# Nanobody mutations against a DUF3168 protein

The site on the DUF3168 domain-containing protein of Bacteroides thetaiotaomicron posed a problem of mixed chemistry. Its strands carried aromatic and aliphatic side chains among acids and lysines, so a nanobody had to cover nonpolar surface while accommodating charges that are costly to remove from water.

Target sequence: MSHYEASKEIRGVLLDDASIMEAVGDNVFPLVADEGTEGDYITLQRDGFIQDTTKMGVARRDPYVYVCVVSADSQRSQDIAGLVVKALEGRYTDPEMEIRLEDDTEEYEAGKYIQVMKFLVRL

Starting nanobody: QLQLVESGGGLVQAGGSLRLSCTASGSTQDMGWFRQGPGKEREFVAVISRNGGTTYYVDSVKGRFTISRDNAKNTLYLQMNSLKSEDTAVYYCAAERITLEDFYEYWGKGTRVTVSS

Predicted structure:
């Protein structure tokens, strides 16, 4: 499974989750939020170095996808991040995959809290 | 803007060791080392994940080089053992950082390693 396919699967899971839809609606964006987006939102970023460099000299690896929750409220960003972990972690059958959280950090920029979650998608 | 500053380069005899350091001005995601030898293109050396649980090396340095990081100090290390003349290069620190607007790669200015026979 490519990184692009993994990102699409993750976005689909988030958009199908009732708690995520209640929290952010359809504010689940690849890369950057749409211009004029109001309220809290989720972005999906790609892993750069590790994914790119492993293709150059090693066996194929399972993809990583960064999922970022953005909110002006610290507690809300953490609450939504918890919903994301609950929605994503587990084993799936269509396609067959396992998703697990590998790392998470909190950043603060321009009045916004950003929960940065690195997910591994295993085949 | 993220700043990356390498140190620890120098002149060393073949078979010797050096430890490179790279200090970042803030938090990062994955970090890595690249090198450029005389008249050559920049090549990958090693990369490490933020939590340190995943590392990769180019085959020519496996078993000789060890990448590590100390996130409390925002510092990346490369322990280079059993150095060979072909390891002579400028070594560059690289880091990924996620912001609200962007997923950026940042590069240091490099530190020179010269391995003499």
């Amino acid at each position: 499974m490519s990184h692009y396919e993994a990102s699409k699967e993750i976005r689909g899971v988030l958009l199908d989750d009732a708690s995520i839809m209640e929290a952010v609606g359809d504010n689940v964006f690849p890369l950057v939020a749409d211009e004029g987006t109001e309220g809290d939102y989720i972005t999906l970023q790609r892993d750069g170095f590790i994914q790119d460099t492993t293709k150059m000299g090693v066996a194929r690896r399972d993809p990583y996808v960064y999922v970022c929750v953005v909110s002006a409220d610290s507690q809300r960003s953490q609450d939504i991040a918890g919903l994301v972990v609950k929605a994503l972690e587990g084993r799936y059958t269509d396609p067959e995959m396992e998703i697990r959280l590998e790392d998470d950090t909190e950043e603060y920029e321009a009045g916004k809290y950003i929960q940065v979650m690195k997910f591994l998608v295993r085949l | 803007q993220l700043q990356l500053v390498e140190s620890g380069g120098g002149l060393v005899q073949a078979g010797g060791s050096l430890r490179l350091s790279c200090t970042a001005s803030g938090s990062t995601q994955d970090m890595g080392w690249f090198r450029q030898g005389p008249g050559k293109e920049r090549e990958f050396v090693a990369v490490i994940s933020r939590n340190g649980g995943t590392t990769y090396y180019v085959d020519s340095v496996k078993g000789r080089f060890t990448i590590s990081r100390d996130n409390a100090k925002n510092t990346l290390y490369l322990q280079m053992n059993s150095l060979k003349s072909e390891d002579t290069a400028v070594y560059y620190c690289a880091a990924e950082r996620i912001t609200l607007e962007d997923f950026y790669e940042y590069w240091g200015k490099g530190t020179r390693v010269t391995v003499s026979s």

All structures and outcomes here were computed, and none was tested experimentally. Each design was compared with the template, the best sequence up to that point. Numbering is sequential along each chain and follows no antibody scheme. Residues belong to the nanobody unless marked as the target's.

## Design 1: T28N

T28, in CDR1, had no steady contact with the target. With asparagine there, computed binding went down sharply, and the nanobody could not be placed reliably. The contacts did not explain this, though threonine's branched side chain may have helped shape the loop.

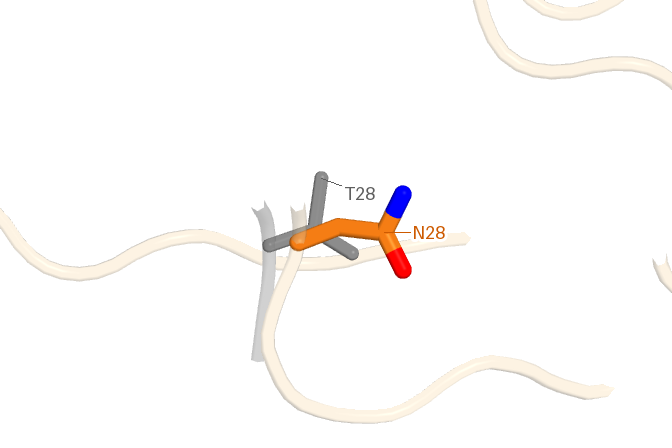
T28N is shown with the old side chain gray and the new one orange, with no target residue (blue in other close-ups) near enough to draw. The close-ups each come from a single predicted structure, whose polar contacts are dashed; the discussion ignores those that don't recur across predictions.

## Design 2: N51S

In CDR2, N51 hydrogen-bonded to the backbone of target E102. Shortening it to serine left predicted binding essentially unchanged, and the template stayed. S51 bonded to target D103 instead, while Q29 and E96 gained hydrogen bonds to target T105 and Y66, respectively. One polar arrangement seemed to substitute for another.

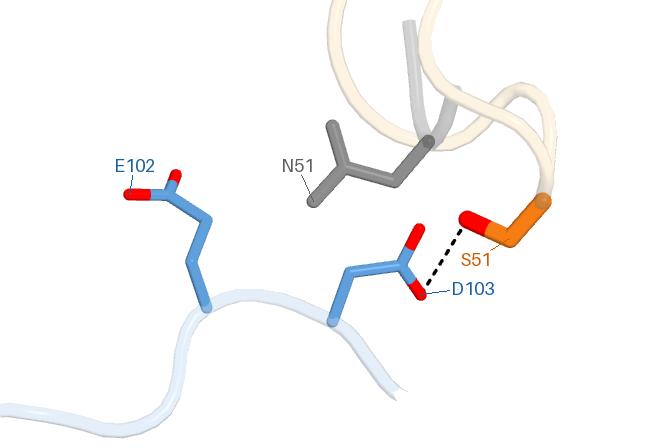
N51S is shown beside target E102 and D103.

## Design 3: R50H

R50 lay against target D103 and T105 and formed a salt bridge with that aspartate. The histidine variant ranked higher and became the template.

H50 kept the packing against target T105 and made a backbone hydrogen bond to target D103. Nearby, Q29 gained hydrogen bonds to target T105 and E107 and contact with target V116. The compact ring may have let both loops settle against the strands, outweighing the lost salt bridge.

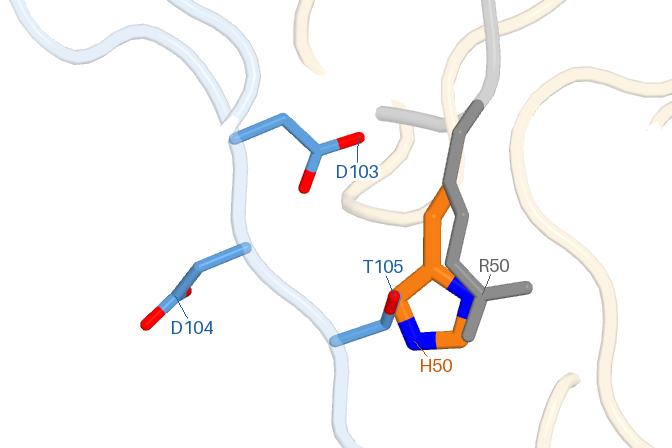
R50H is shown with target D103, D104 and T105.

## Design 4: N51S

With H50 beside it, N51 now touched target D103 and bonded to it through both side chain and backbone, while still holding the backbone of target E102. Serine in this setting was predicted to bind far worse. No dependable pose emerged. Asparagine may have mattered more in this network, but that remained uncertain given the earlier neutral result.

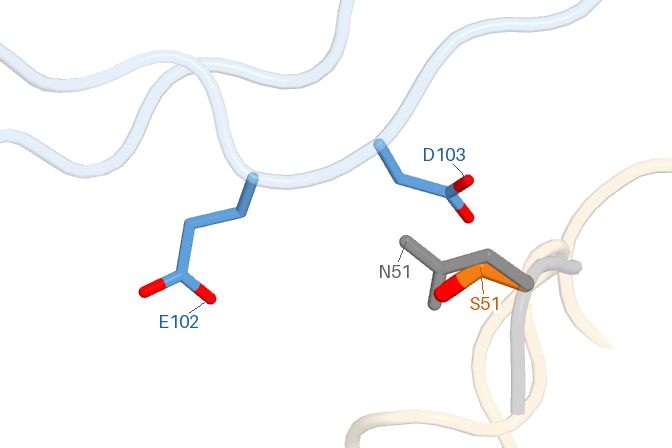
N51S is overlaid on the template's pose near target E102 and D103.

## Design 5: F103W

F103, in CDR3, rested against target R46, D47, G48 and Y66. The modelled interaction got weaker with tryptophan. W103 retained only target R46 and G48, and Q29 also lost its packing against target Y66. The larger ring probably fitted this surface poorly.

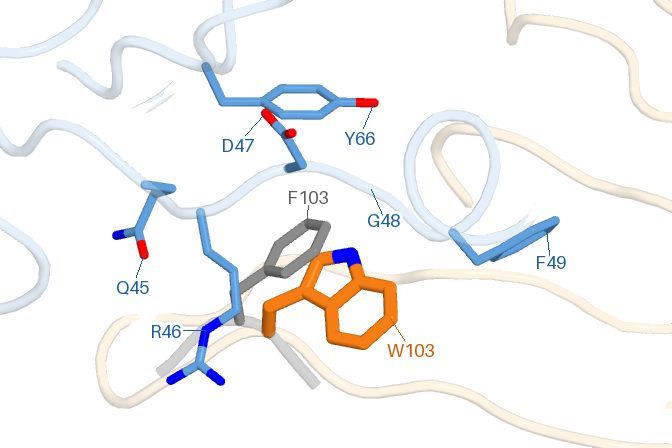
F103W is shown with target Q45 through F49 and Y66.

## Design 6: F103L

Leucine replaced the same phenylalanine, which spanned target R46 through G48 and Y66. Predicted binding was improved, and the mutation joined R50H in the template.

L103 touched target R46 and Y66 but no longer D47 or G48. Across tryptophan, phenylalanine and leucine, the ranking rose as size fell. This suggested that a compact hydrophobic group reaching the tyrosine was more useful than broad coverage.

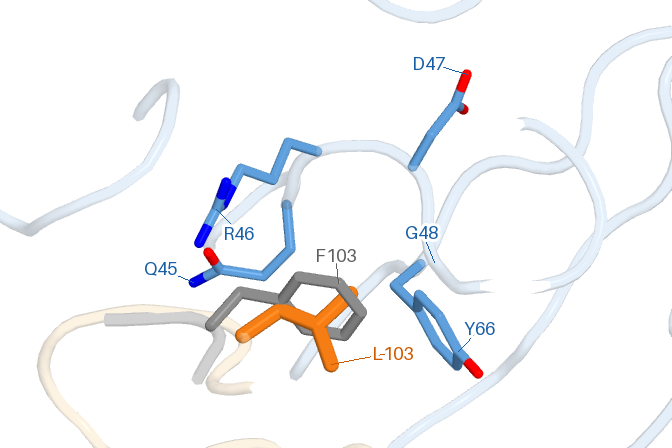
F103L is shown with target Q45 through G48 and Y66.

## Design 7: T28N

In the R50H/F103L template, T28 only grazed target T105 and E107. Asparagine ranked far lower and gave no convincing complex. A large loss in both backgrounds, at a position with so little contact, pointed to a role in loop conformation.

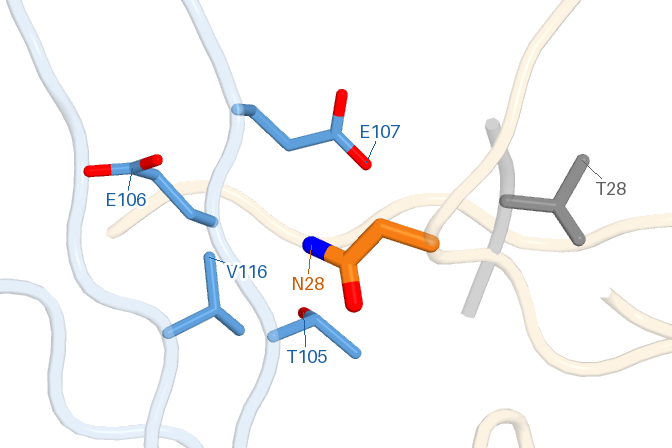
T28N is overlaid on the template's pose near target T105, E106, E107 and V116.

## Design 8: Q29M

Q29 packed against target Y66 and V116 and hydrogen-bonded to target T105 and E107. Methionine greatly reduced predicted binding, leaving the nanobody's position unresolved. It has a similar length to glutamine but lacks the amide, so it probably could not serve both the polar and nonpolar sides of this patch.

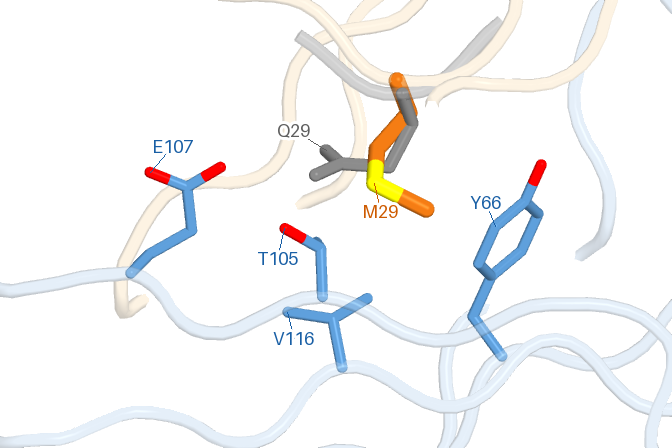
Q29M is shown among target Y66, T105, E107 and V116.

## Design 9: E105T

E105, near the end of CDR3, leaned on target F49. The threonine variant ranked about level with the template and was not carried forward.

T105 kept that contact, suggesting that the charge was dispensable. Elsewhere, H50 and N51 lost their backbone bonds to target D103, H50 gained a side-chain bond to it, and Q29 lost contact with target V116.

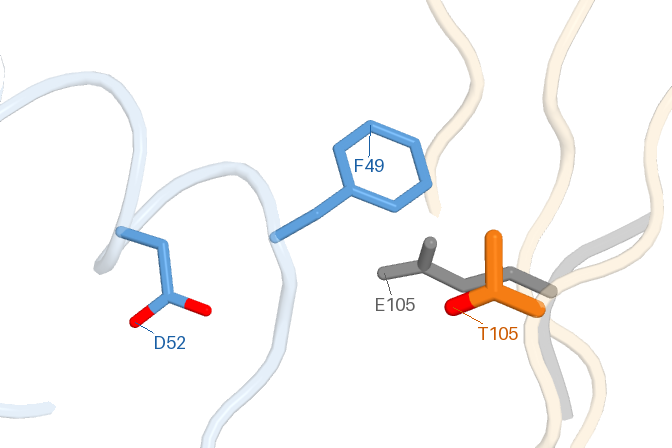
E105T is shown beside target F49 and D52.

## Design 10: I98F

I98, in CDR3, sat on a largely nonpolar patch formed by target Q45, Y66, C68 and V116. Computed binding went down steeply with phenylalanine.

F98 touched the same residues, but the surrounding interface shifted. Q29 lost target E107 and V116, H50 traded its backbone bond to target D103 for side-chain contacts, and E101 gained a backbone bond to target Q45. The bulkier ring may have pushed the nanobody out of its favorable seating.

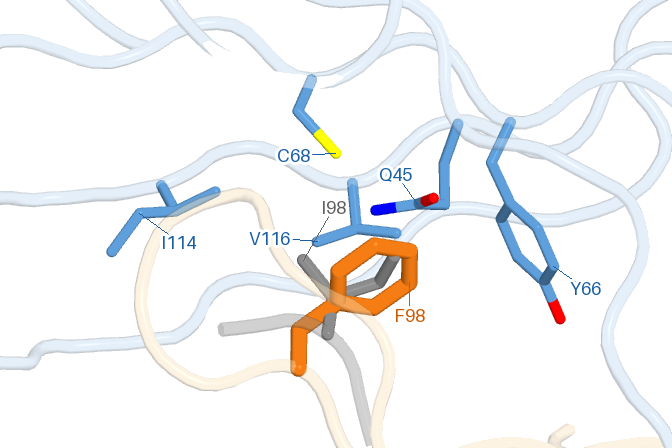
I98F is shown with target Q45, Y66, C68, I114 and V116.

## Design 11: H50W

H50 contacted target T105 and bonded through its backbone to target D103. Tryptophan made the modelled interaction much weaker, with no trustworthy pose. A space that admitted flexible arginine and favored histidine probably could not hold a rigid double ring.

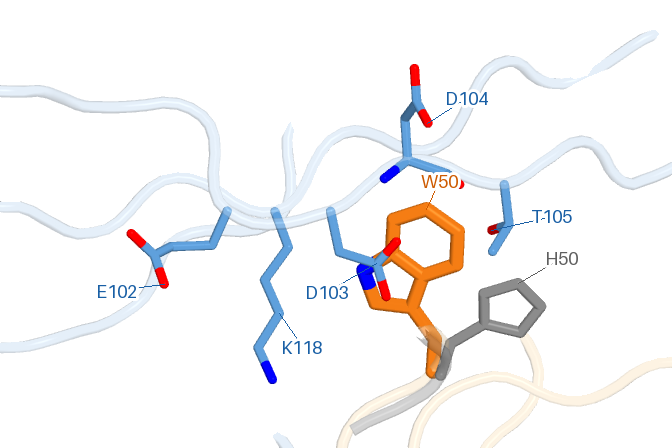
H50W is overlaid on the template's pose near target E102 through T105 and K118.

## Design 12: S49R

S49 made only glancing contact with target D103 and K118. The arginine variant was predicted to bind far worse and could not be positioned with confidence. Although arginine might have paired with the aspartate, crowding or repulsion from the lysine plausibly dominated.

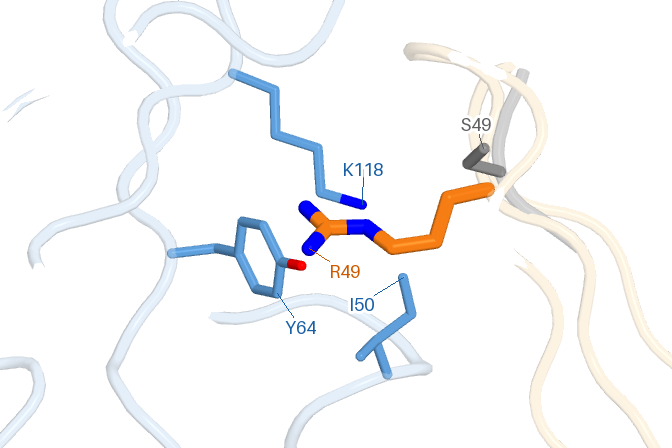
S49R is overlaid on the template's pose near target I50, Y64 and K118.

## Design 13: L100K

L100, in CDR3, nestled among target V70, E109, K112 and I114, with its backbone bonded to that glutamate. Lysine ranked far lower and yielded no reliable binding geometry. Despite the nearby acid, this spot appeared to need nonpolar packing, and lysine would have brought a charge against hydrophobic groups and another lysine.

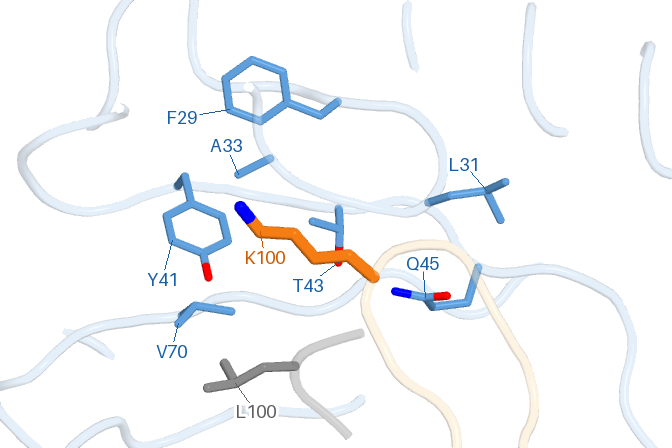
L100K is overlaid on the template's pose near target residues including Y41, Q45 and V70.

## Design 14: Y56K

Y56, just past CDR2, lay against target R61. Predicted binding was heavily reduced by lysine, and the arrangement of the complex became uncertain. An aromatic ring can pack favorably against arginine, whereas another positive charge would probably have been repelled.

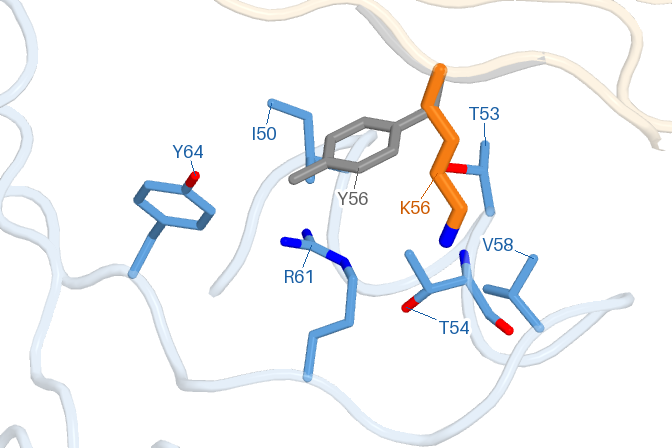
Y56K is overlaid on the template's pose near target residues including V58, R61 and Y64.

## Design 15: T54I

T54, in CDR2, only brushed target Y64 and E102. With isoleucine, computed binding went up, and the mutation was added to the template.

I54 packed against target Y64 and K118. Y56 also gained a hydrogen bond to target Y64, and F34 made contact with target F49. The larger nonpolar side chain likely filled a loosely packed space between the tyrosine ring and the lysine's hydrocarbon stem.

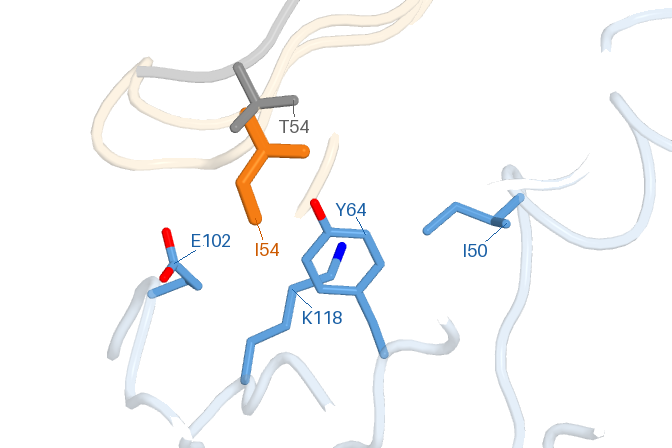
T54I is shown with target I50, Y64, E102 and K118.

## Design 16: N51S

In the template carrying I54, N51 still bonded to target D103 and the backbone of target E102. Serine made no appreciable difference to predicted binding and was not kept.

S51 preserved the hydrogen bonds to target D103 but lost the one to target E102, while Y56 gained contact with target R60. The contacts did not explain why serine was tolerated here and so costly in design 4.

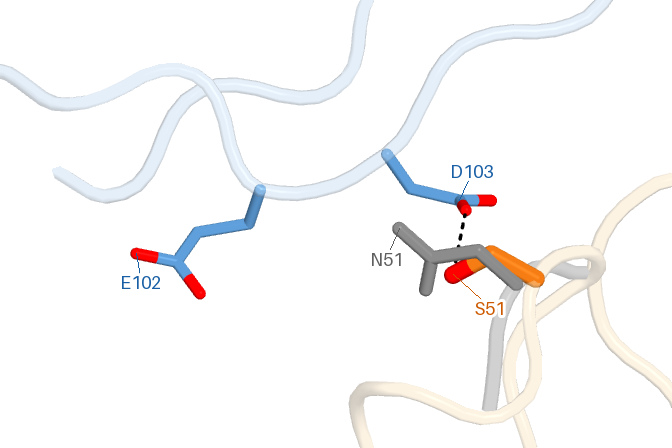
N51S is shown next to target E102 and D103.

## Design 17: D30K

D30, in CDR1, formed a salt bridge with target K118 while lying close to the like charge of target D103. Reversing its charge made the modelled interaction far weaker.

K30 sat near the positive target K118, E96 came close to the negative target D47, and Y56 lost its hydrogen bond to target Y64. Turning the salt bridge into a repulsion apparently cost more than was gained by removing the acid near target D103.

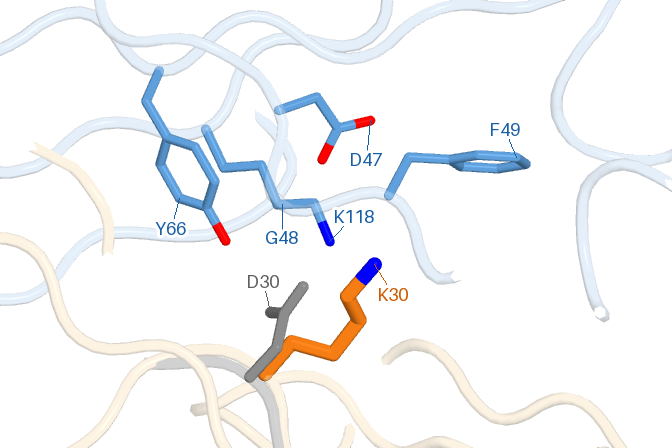
D30K is shown with target D47, G48, F49, Y66 and K118.

## R50H/T54I/F103L

The best sequence was design 15, which combined R50H/T54I/F103L. It ranked far higher than the starting nanobody, and its interface was predicted with confidence.

Final nanobody: QLQLVESGGGLVQAGGSLRLSCTASGSTQDMGWFRQGPGKEREFVAVISHNGGITYYVDSVKGRFTISRDNAKNTLYLQMNSLKSEDTAVYYCAAERITLEDLYEYWGKGTRVTVSS

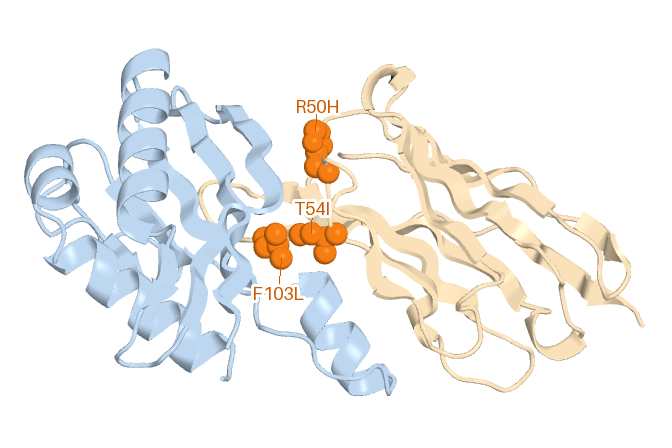
The whole R50H/T54I/F103L complex is shown with the target pale blue, the nanobody pale orange and the mutated side chains as orange spheres.

The predictions favored medium-sized aliphatic side chains on the target's nonpolar surface: I98 over target Y66, C68 and V116, L100 against target V70 and I114, L103 beside target Y66, and I54 against target Y64 and K118. Around these, they favored well-matched polar and aromatic groups. These were the Q29 amide at target T105 and E107, the D30 acid at target K118, the Y56 ring at target R61 and Y64, and a compact H50 along target D103 and T105. Asparagine was the safer choice at position 51, while position 105 accepted glutamate or threonine against target F49.

The predictions argued against extra bulk at nanobody positions 50, 98 and 103, against arginine at 49, and against lysine at 30, 56 or 100, even where a target acid lay nearby. They also favored keeping T28, despite how little of the target it touched.